# Variants of a minibinder against a DUF1844 domain-containing protein

The target was a DUF1844 domain-containing protein from the PVC group.

Target sequence: MDGEGKLKQSGSDLDKEHNGTDKFTQKKISKIPEASFSLFASSLVTQALISLGEVENPFLKTKEQNLDQAKFMIDTLQIIKDKTSGNLTDDETKLLETALYDLRMGYVEKTK

Starting binder sequence: SDEEIDRAREMNEAWYKANMAVLERLKRKVRASGLSEDAKRRIEKFIDEIMEYHANFRDIVREKLRQLAAAR

Backbone model:
Amino acid sequence: MDGEGKLKQSGSDLDKEHNGTDKFTQKKISKIPEASFSLFASSLVTQALISLGEVENPFLKTKEQNLDQAKFMIDTLQIIKDKTSGNLTDDETKLLETALYDLRMGYVEKTK
Amino acid sequence: SDEEIDRAREMNEAWYKANMAVLERLKRKVRASGLSEDAKRRIEKFIDEIMEYHANFRDIVREKLRQLAAAR
């Protein structure tokens, strides 16, 4: 499961965008961004698409396929959708529905 | 080691690019949906905010790796 490691990519977000102190004054970069539901959910979509082999593995630069992990990510996203029903904005709900439909179609296609 | 730090830098960049590609894919799926034009524009703004978050996260991780390299 690379998701936690990817989420912990906090270790390189201050990469030497060396130009430096000037861009360094974009200090929001050095601050922890506000948590958001959409950010969390989109990260799961990314992990699912990587696991489906639809998006290159970010380190290996190759597509991989791990259907058990893809199912885990999709199921997790579905659980989150169910648990947040009635508490999301309309736009959050629609984005999540669009993402889940795309992921499910991809999963079914890969498992046949 | 310096090689481990270099790999982590590459992974951070690639993770950022992967998230951008996925978010662009989501924009295409939203535009192709039956949603109203107003909803499409609002959701695209949502996606733009998520893109900015990932850029910020990438930059935070870059600085941490720079600090780690300097400590070696």

All structures and binding effects described here were computed, not measured.

## 1. Positions 7, 9, 54 and 61

The first trial changed binder arginine 7 to glutamate, arginine 9 to asparagine, histidine 54 to leucine and valine 61 to tyrosine. Only His54 had a steady contact, with target Leu39. The variant ranked lower than the starting design, which remained the parent sequence. It could not be placed confidently on the target, and no single mutation could be blamed.

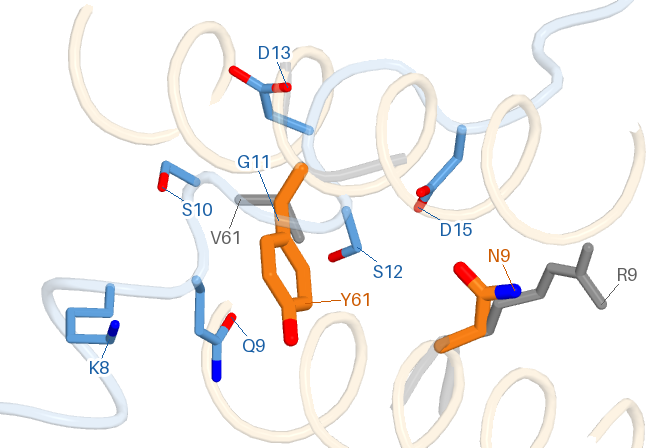
Valine 61 to tyrosine and arginine 9 to asparagine, overlaid on the earlier pose near target Lys8 to Asp13 and Asp15, with old side chains gray, new ones orange and target residues blue. Dashes in these pictures mark polar contacts in a single prediction; the text goes by what most predictions agree on, which may be fewer bonds.

## 2. Position 26

Binder leucine 26, which rested against target Leu95 and Ala99, was changed to isoleucine. Predicted binding was much weaker, and no reliable pose emerged. Because the residues are isomers, shape probably mattered here, with branching near the backbone fitting poorly.

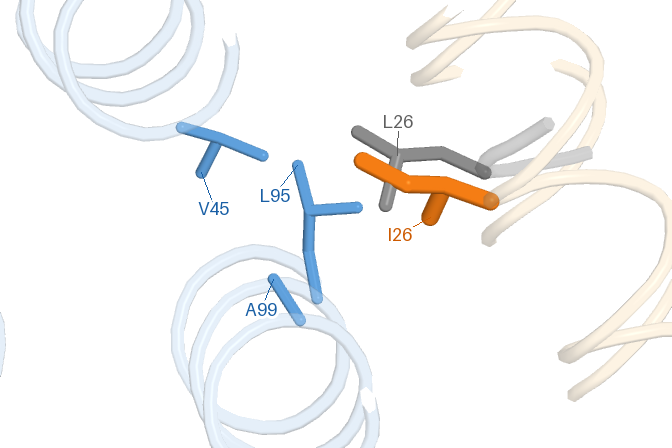
Leucine 26 to isoleucine, with target Val45, Leu95 and Ala99.

## 3. Position 12

Binder asparagine 12, which had no lasting target contact, was mutated to arginine. The ranking hardly moved, and the parent sequence was kept. Arg12 likewise found no partner, which may explain the tolerance, although the pose shifted and binder Val30 met target Thr98.

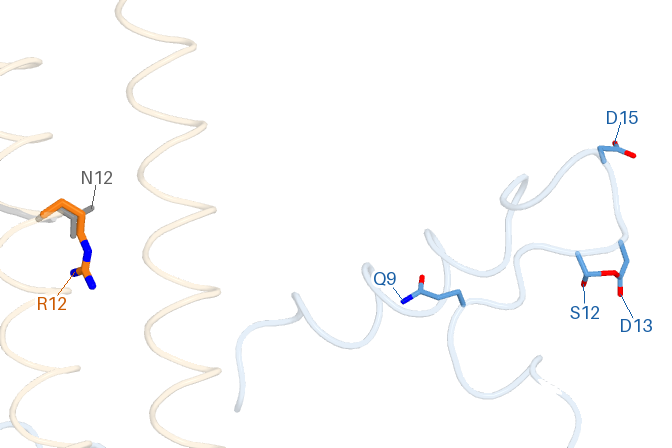
Asparagine 12 to arginine, with target Gln9, Ser12, Asp13 and Asp15.

## 4. Position 54

Binder histidine 54, in contact with target Leu39, was changed to tyrosine. This was predicted to diminish binding. Tyr54 still reached Leu39, but the binder moved, possibly to accommodate the larger ring.

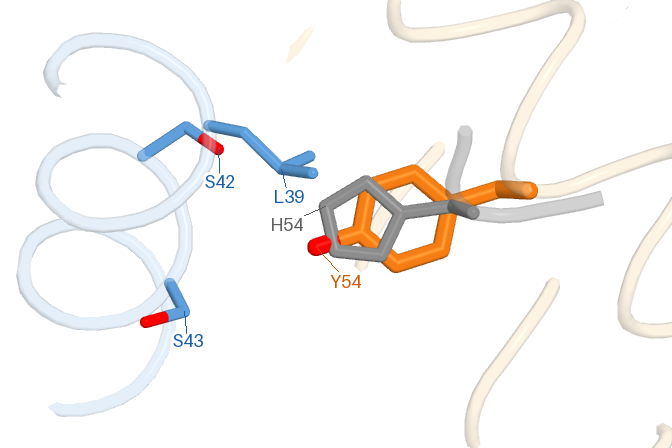
Histidine 54 to tyrosine, with target Leu39, Ser42 and Ser43.

## 5. Position 25

Binder arginine 25 was mutated to serine. The arginine had lain against target Leu49 and formed salt bridges with target Glu54 and Asp102. The variant came out far behind in the prediction and lacked a dependable pose. Short, neutral serine presumably replaced neither the packing nor the charge pairing.

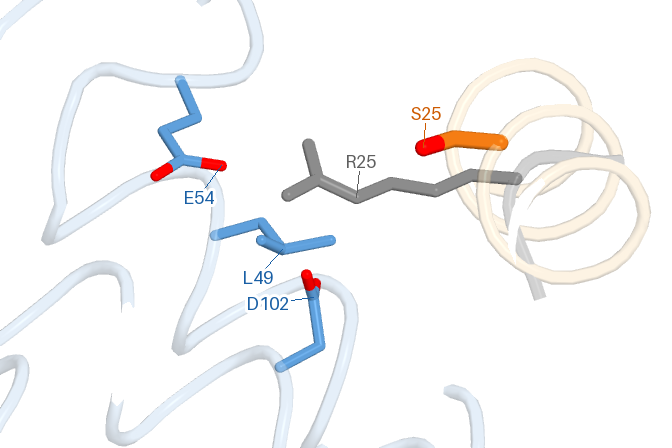
Arginine 25 to serine, with target Leu49, Glu54 and Asp102.

## 6. Position 56

Binder asparagine 56, which grazed target Lys28 and Pro33, was changed to isoleucine. Predicted binding was stronger, and the variant became the parent sequence. The pose shifted, but Ile56 made no steady target contact, so the contacts did not explain the gain.

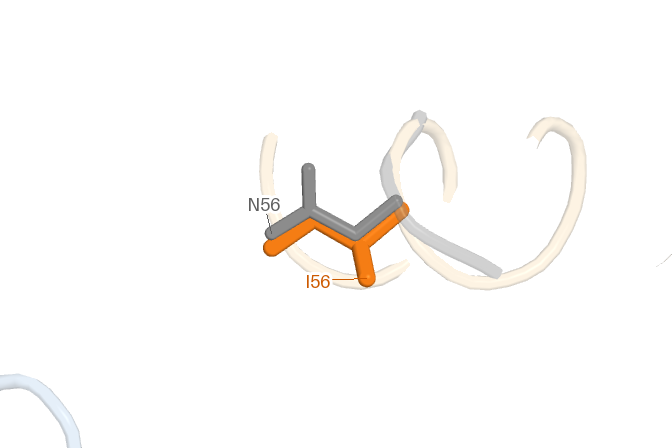
Asparagine 56 to isoleucine, with the old binder overlaid on the new pose and no target residue close enough to draw.

## 7. Position 22

Binder valine 22, nestled against target Val45, Thr46 and Leu49, was mutated to glutamate. The variant ranked far lower, and its placement was uncertain. Burying a carboxylate against this largely nonpolar patch was probably costly.

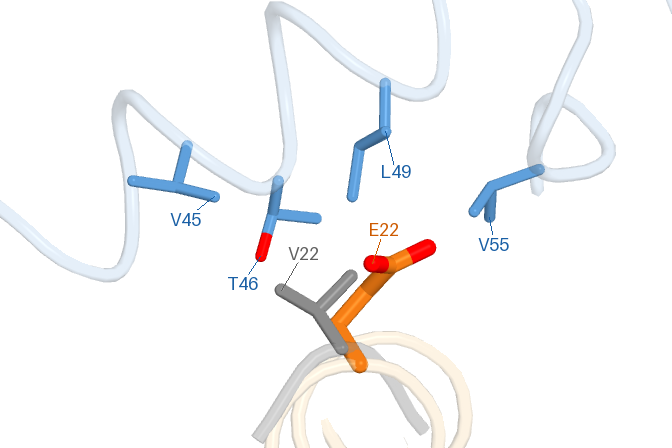
Valine 22 to glutamate, overlaid on the earlier pose with target Val45, Thr46, Leu49 and Val55.

## 8. Position 18

Binder alanine 18, in marginal contact with target Thr46, was changed to leucine. Predicted binding was weaker. Leu18 reached target Thr46, Ile50, Val55 and Pro58, but binder Ala14 lost target Pro58 and binder Val22 lost target Val45. The added bulk seemed to come at the expense of neighboring contacts.

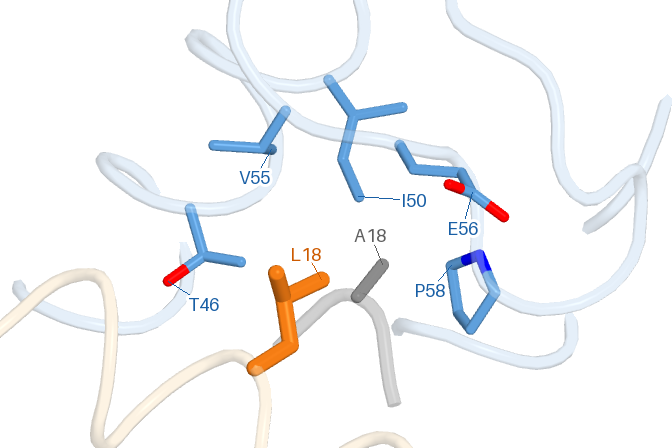
Alanine 18 to leucine, with target Thr46, Ile50, Val55 and Pro58.

## 9. Position 29

Binder lysine 29, salt-bridged to target Asp102, was mutated to histidine. The mutation was predicted to diminish binding sharply. His29 only brushed target Thr98 and Asp102, probably being too short and too weakly charged to keep the bridge. In the altered pose, binder Phe46 gained target Asp91, while binder Arg42 and Ile43 lost their packing on it and binder Leu35 left target Lys94.

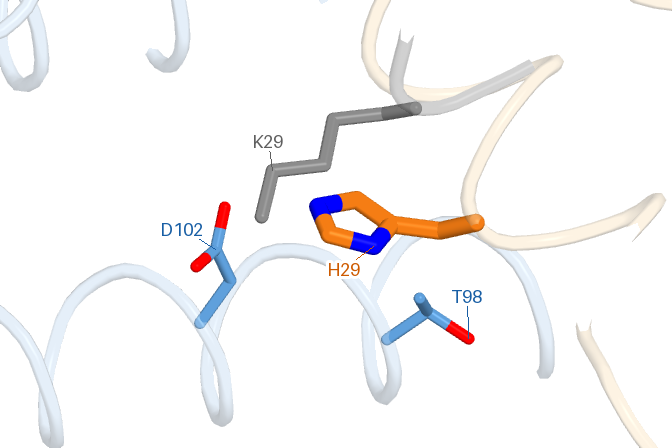
Lysine 29 to histidine, with target Thr98 and Asp102.

## 10. Positions 19, 26, 29 and 49

This trial changed binder asparagine 19 to glutamine, leucine 26 to lysine, lysine 29 to tyrosine and glutamate 49 to arginine. Asn19 had hydrogen-bonded to target Thr46, Leu26 had touched target Leu95 and Ala99, and Lys29 had paired with target Asp102; Glu49 had no steady partner. The combination ranked far lower and gave no trustworthy pose. Charge in a nonpolar site and loss of the salt bridge were plausible causes, though neither was isolated.

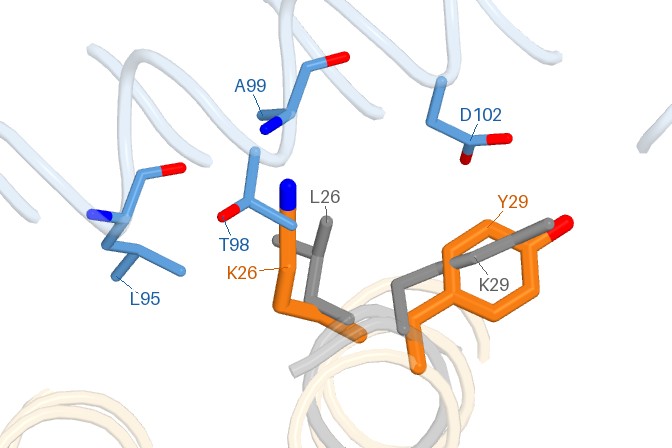
Leucine 26 to lysine and lysine 29 to tyrosine, overlaid on the earlier pose with target Leu95, Thr98, Ala99 and Asp102.

## 11. Position 30

Binder valine 30, which lightly touched target Leu95 and Thr98, was changed to threonine. The variant came out behind in the prediction. Thr30 grazed only Thr98, and as the pose shifted, binder Ile43 lost target Leu95 while binder Phe46 gained target Asp91. A hydroxyl may have been unwelcome beside the nonpolar cluster.

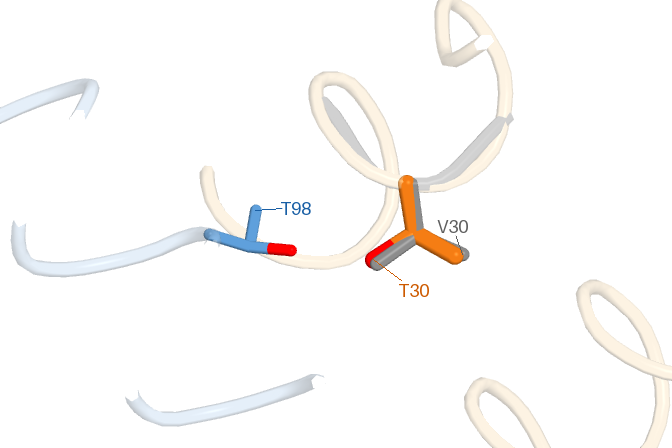
Valine 30 to threonine near target Thr98, with the old binder overlaid on the new pose.

## 12. Position 19

Binder asparagine 19, which both packed against and hydrogen-bonded to target Thr46, was mutated to valine. This was predicted to boost binding, and the variant became the parent sequence. Val19 kept the packing without the hydrogen bond, suggesting that the bond was dispensable. The binder also moved, its Phe46 gaining target Asp91 and its Val22 losing target Val45.

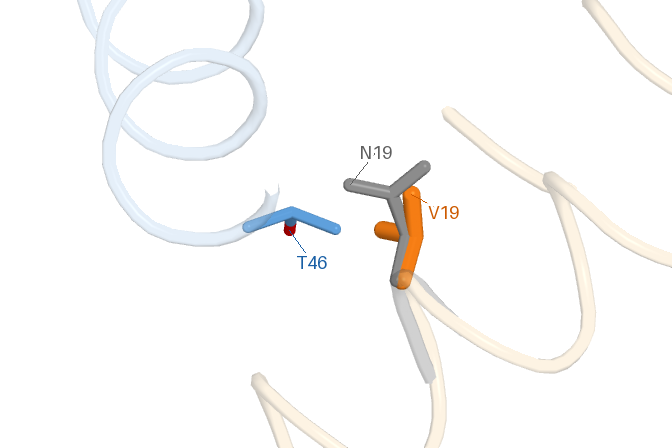
Asparagine 19 to valine near target Thr46, with the old binder overlaid on the new pose.

## 13. Positions 19, 43, 46 and 57

This trial returned binder valine 19 to asparagine and changed isoleucine 43 to leucine, phenylalanine 46 to methionine and phenylalanine 57 to methionine. Val19 had contacted target Thr46, and Ile43 target Asp91, Lys94 and Leu95. Phe46 had covered target Ser38, Asp91, Glu92 and Leu95, while Phe57 had skimmed target Pro33. Predicted binding was much stronger, and all four mutations entered the parent sequence.

Asn19 regained its hydrogen bond, Leu43 kept the same partners, Met46 retained only target Asp91 and Glu92, and Met57 had no steady contact. In the shifted pose, binder Trp15 exchanged target Ser43, Thr46 and Gln47 for the more hydrophobic Ile50, Pro58 and Phe59. That reseating may have helped, but no individual mutation could be credited.

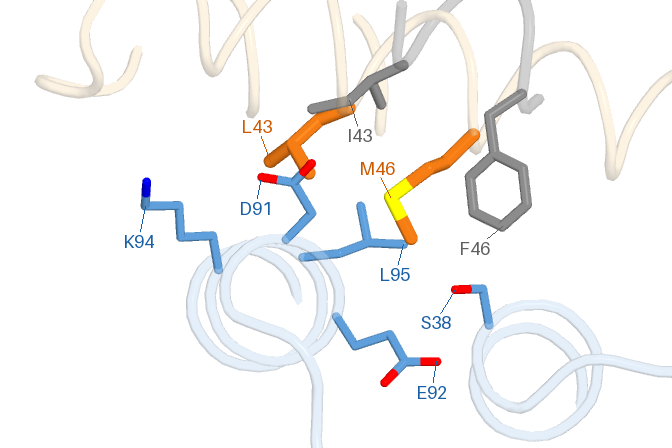
Phenylalanine 46 to methionine and isoleucine 43 to leucine, with target Ser38, Asp91, Glu92, Lys94 and Leu95.

## 14. Position 25

Binder arginine 25, still lying on target Leu49 and bridging target Glu54 and Asp102, was changed to methionine. The variant ranked far lower. Met25 preserved only the Leu49 contact, implying that nonpolar packing could not substitute for the salt bridges.

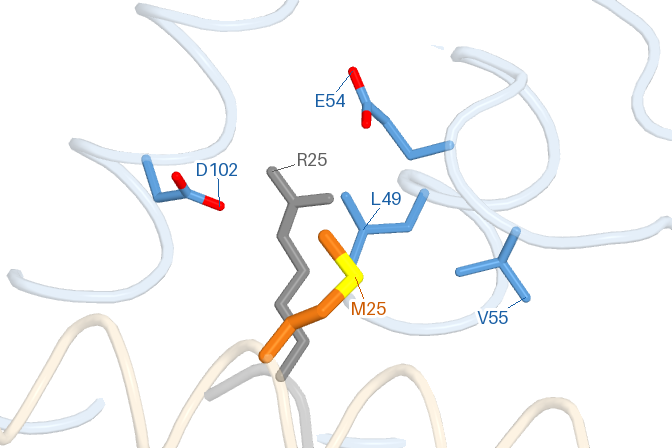
Arginine 25 to methionine, with target Leu49, Glu54, Val55 and Asp102.

## 15. Position 29

Binder lysine 29, paired with target Asp102, was mutated to arginine. Predicted binding was essentially unchanged, and the parent sequence kept lysine. Arg29 maintained the salt bridge and added target Thr98 and Tyr101, while binder Leu26 also reached Thr98. The charge pair apparently mattered more than the extra packing.

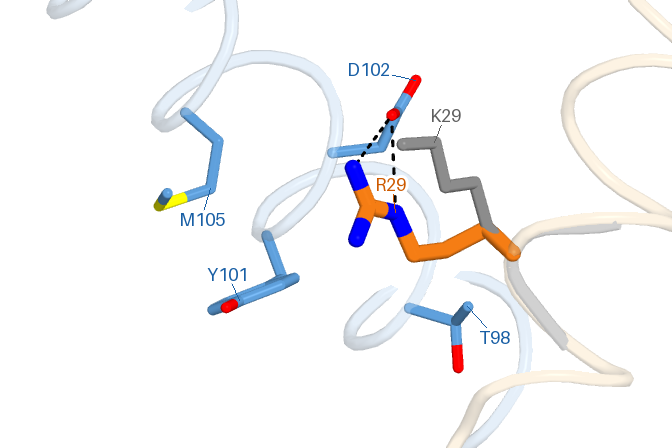
Lysine 29 to arginine, with target Thr98, Tyr101, Asp102 and Met105.

## 16. Position 25

Binder arginine 25, the partner of target Leu49, Glu54 and Asp102, was changed to glycine. The variant came out behind in the prediction. Gly25 held no steady contact, the pose moved, and binder Val22 lost target Val45. Missing salt bridges were again the likely cause, although the contacts did not explain why glycine cost less than serine or methionine.

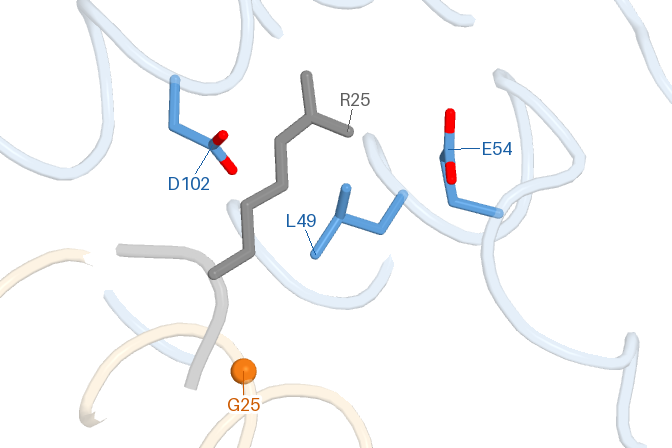
Arginine 25 to glycine, with target Leu49, Glu54 and Asp102.

## 17. Positions 14, 22, 26 and 43

The binder mutations were alanine 14 to glycine, valine 22 to isoleucine, leucine 26 to phenylalanine and leucine 43 to glutamate. On the target, these residues had respectively touched Pro58; Val45, Thr46, Leu49 and Val55; Leu95 and Ala99; and Asp91, Lys94 and Leu95. Predicted binding was far weaker, with no reliable placement. Crowding at positions 22 and 26, a helix loosened by glycine, or repulsion from target Asp91 could each have contributed.

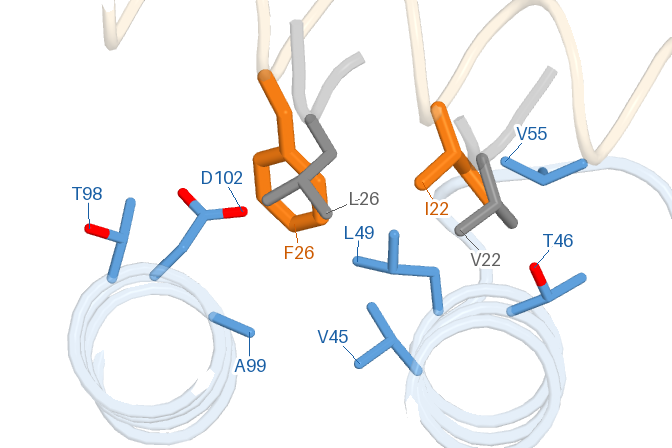
Valine 22 to isoleucine and leucine 26 to phenylalanine, with target Val45, Thr46, Leu49, Val55 and Ala99.

## 18. Positions 26, 42, 59 and 66

This trial changed binder leucine 26 to valine, arginine 42 to lysine, aspartate 59 to leucine and arginine 66 to alanine. Leu26 had rested on target Leu95 and Ala99, Arg42 had bridged target Asp91 near the like-charged target Lys94, and Asp59 had bridged target Lys28; Arg66 had no steady partner. The variant ranked lower.

In its shifted pose, Val26 scarcely reached target Val45 and Leu95, Lys42 touched Asp91 without a salt bridge, and Leu59 and Ala66 made no lasting contact. Looser packing and lost charge pairs were likely contributors but could not be separated.

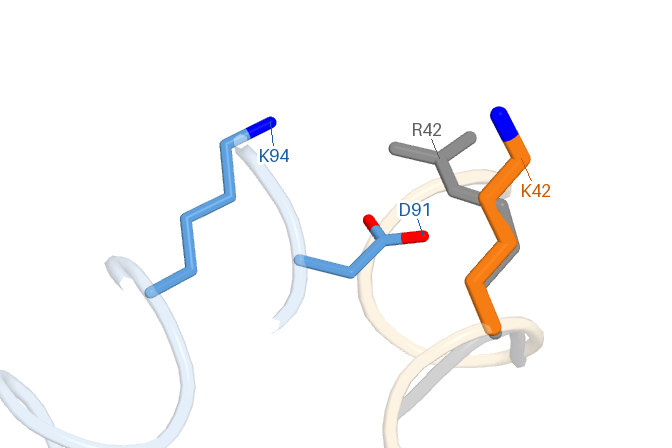
Arginine 42 to lysine, with target Asp91 and Lys94.

## The best design and what the target favored

The best design came from trial 13. It ranked far higher than the start, had a confidently predicted interface, and carried Leu43, Met46, Ile56 and Met57 as its only differences.

Final binder sequence: SDEEIDRAREMNEAWYKANMAVLERLKRKVRASGLSEDAKRRLEKMIDEIMEYHAIMRDIVREKLRQLAAAR

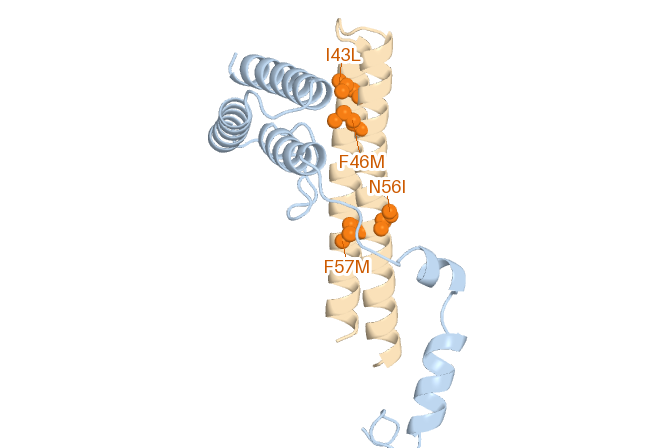
The final complex, with the target pale blue, the binder pale orange and side chains that differ from the start as orange spheres.

The predictions favored long, positive binder side chains facing target Glu54 and Asp102: arginine at position 25, and lysine or arginine at 29. Beside these, they favored closely fitted nonpolar residues, with Val22 against target Val45, Thr46, Leu49 and Val55, and Leu26 against target Leu95 and Ala99. Position 19 accepted valine or asparagine opposite target Thr46.

In the best model, binder Met11, Ala14 and Trp15 covered the target loop around Pro58 and Phe59. On the binder's second helix, Arg42, Leu43, Met46 and Ile47 met the target between Asp91 and Leu95, Ile50 and Tyr53 lay on target Leu39, and Asp59 paired with target Lys28. None of these was tested alone. Leu43, Met46 and Met57 were favored only as a group with the restored Asn19, whereas Ile56 helped by itself.

The predictions disfavored removing the positive charge at binder position 25 or 29, as well as glutamate at 22, isoleucine at 26, threonine at 30, and the bulkier leucine at 18 or tyrosine at 54. Extra contacts alone did not ensure stronger predicted binding.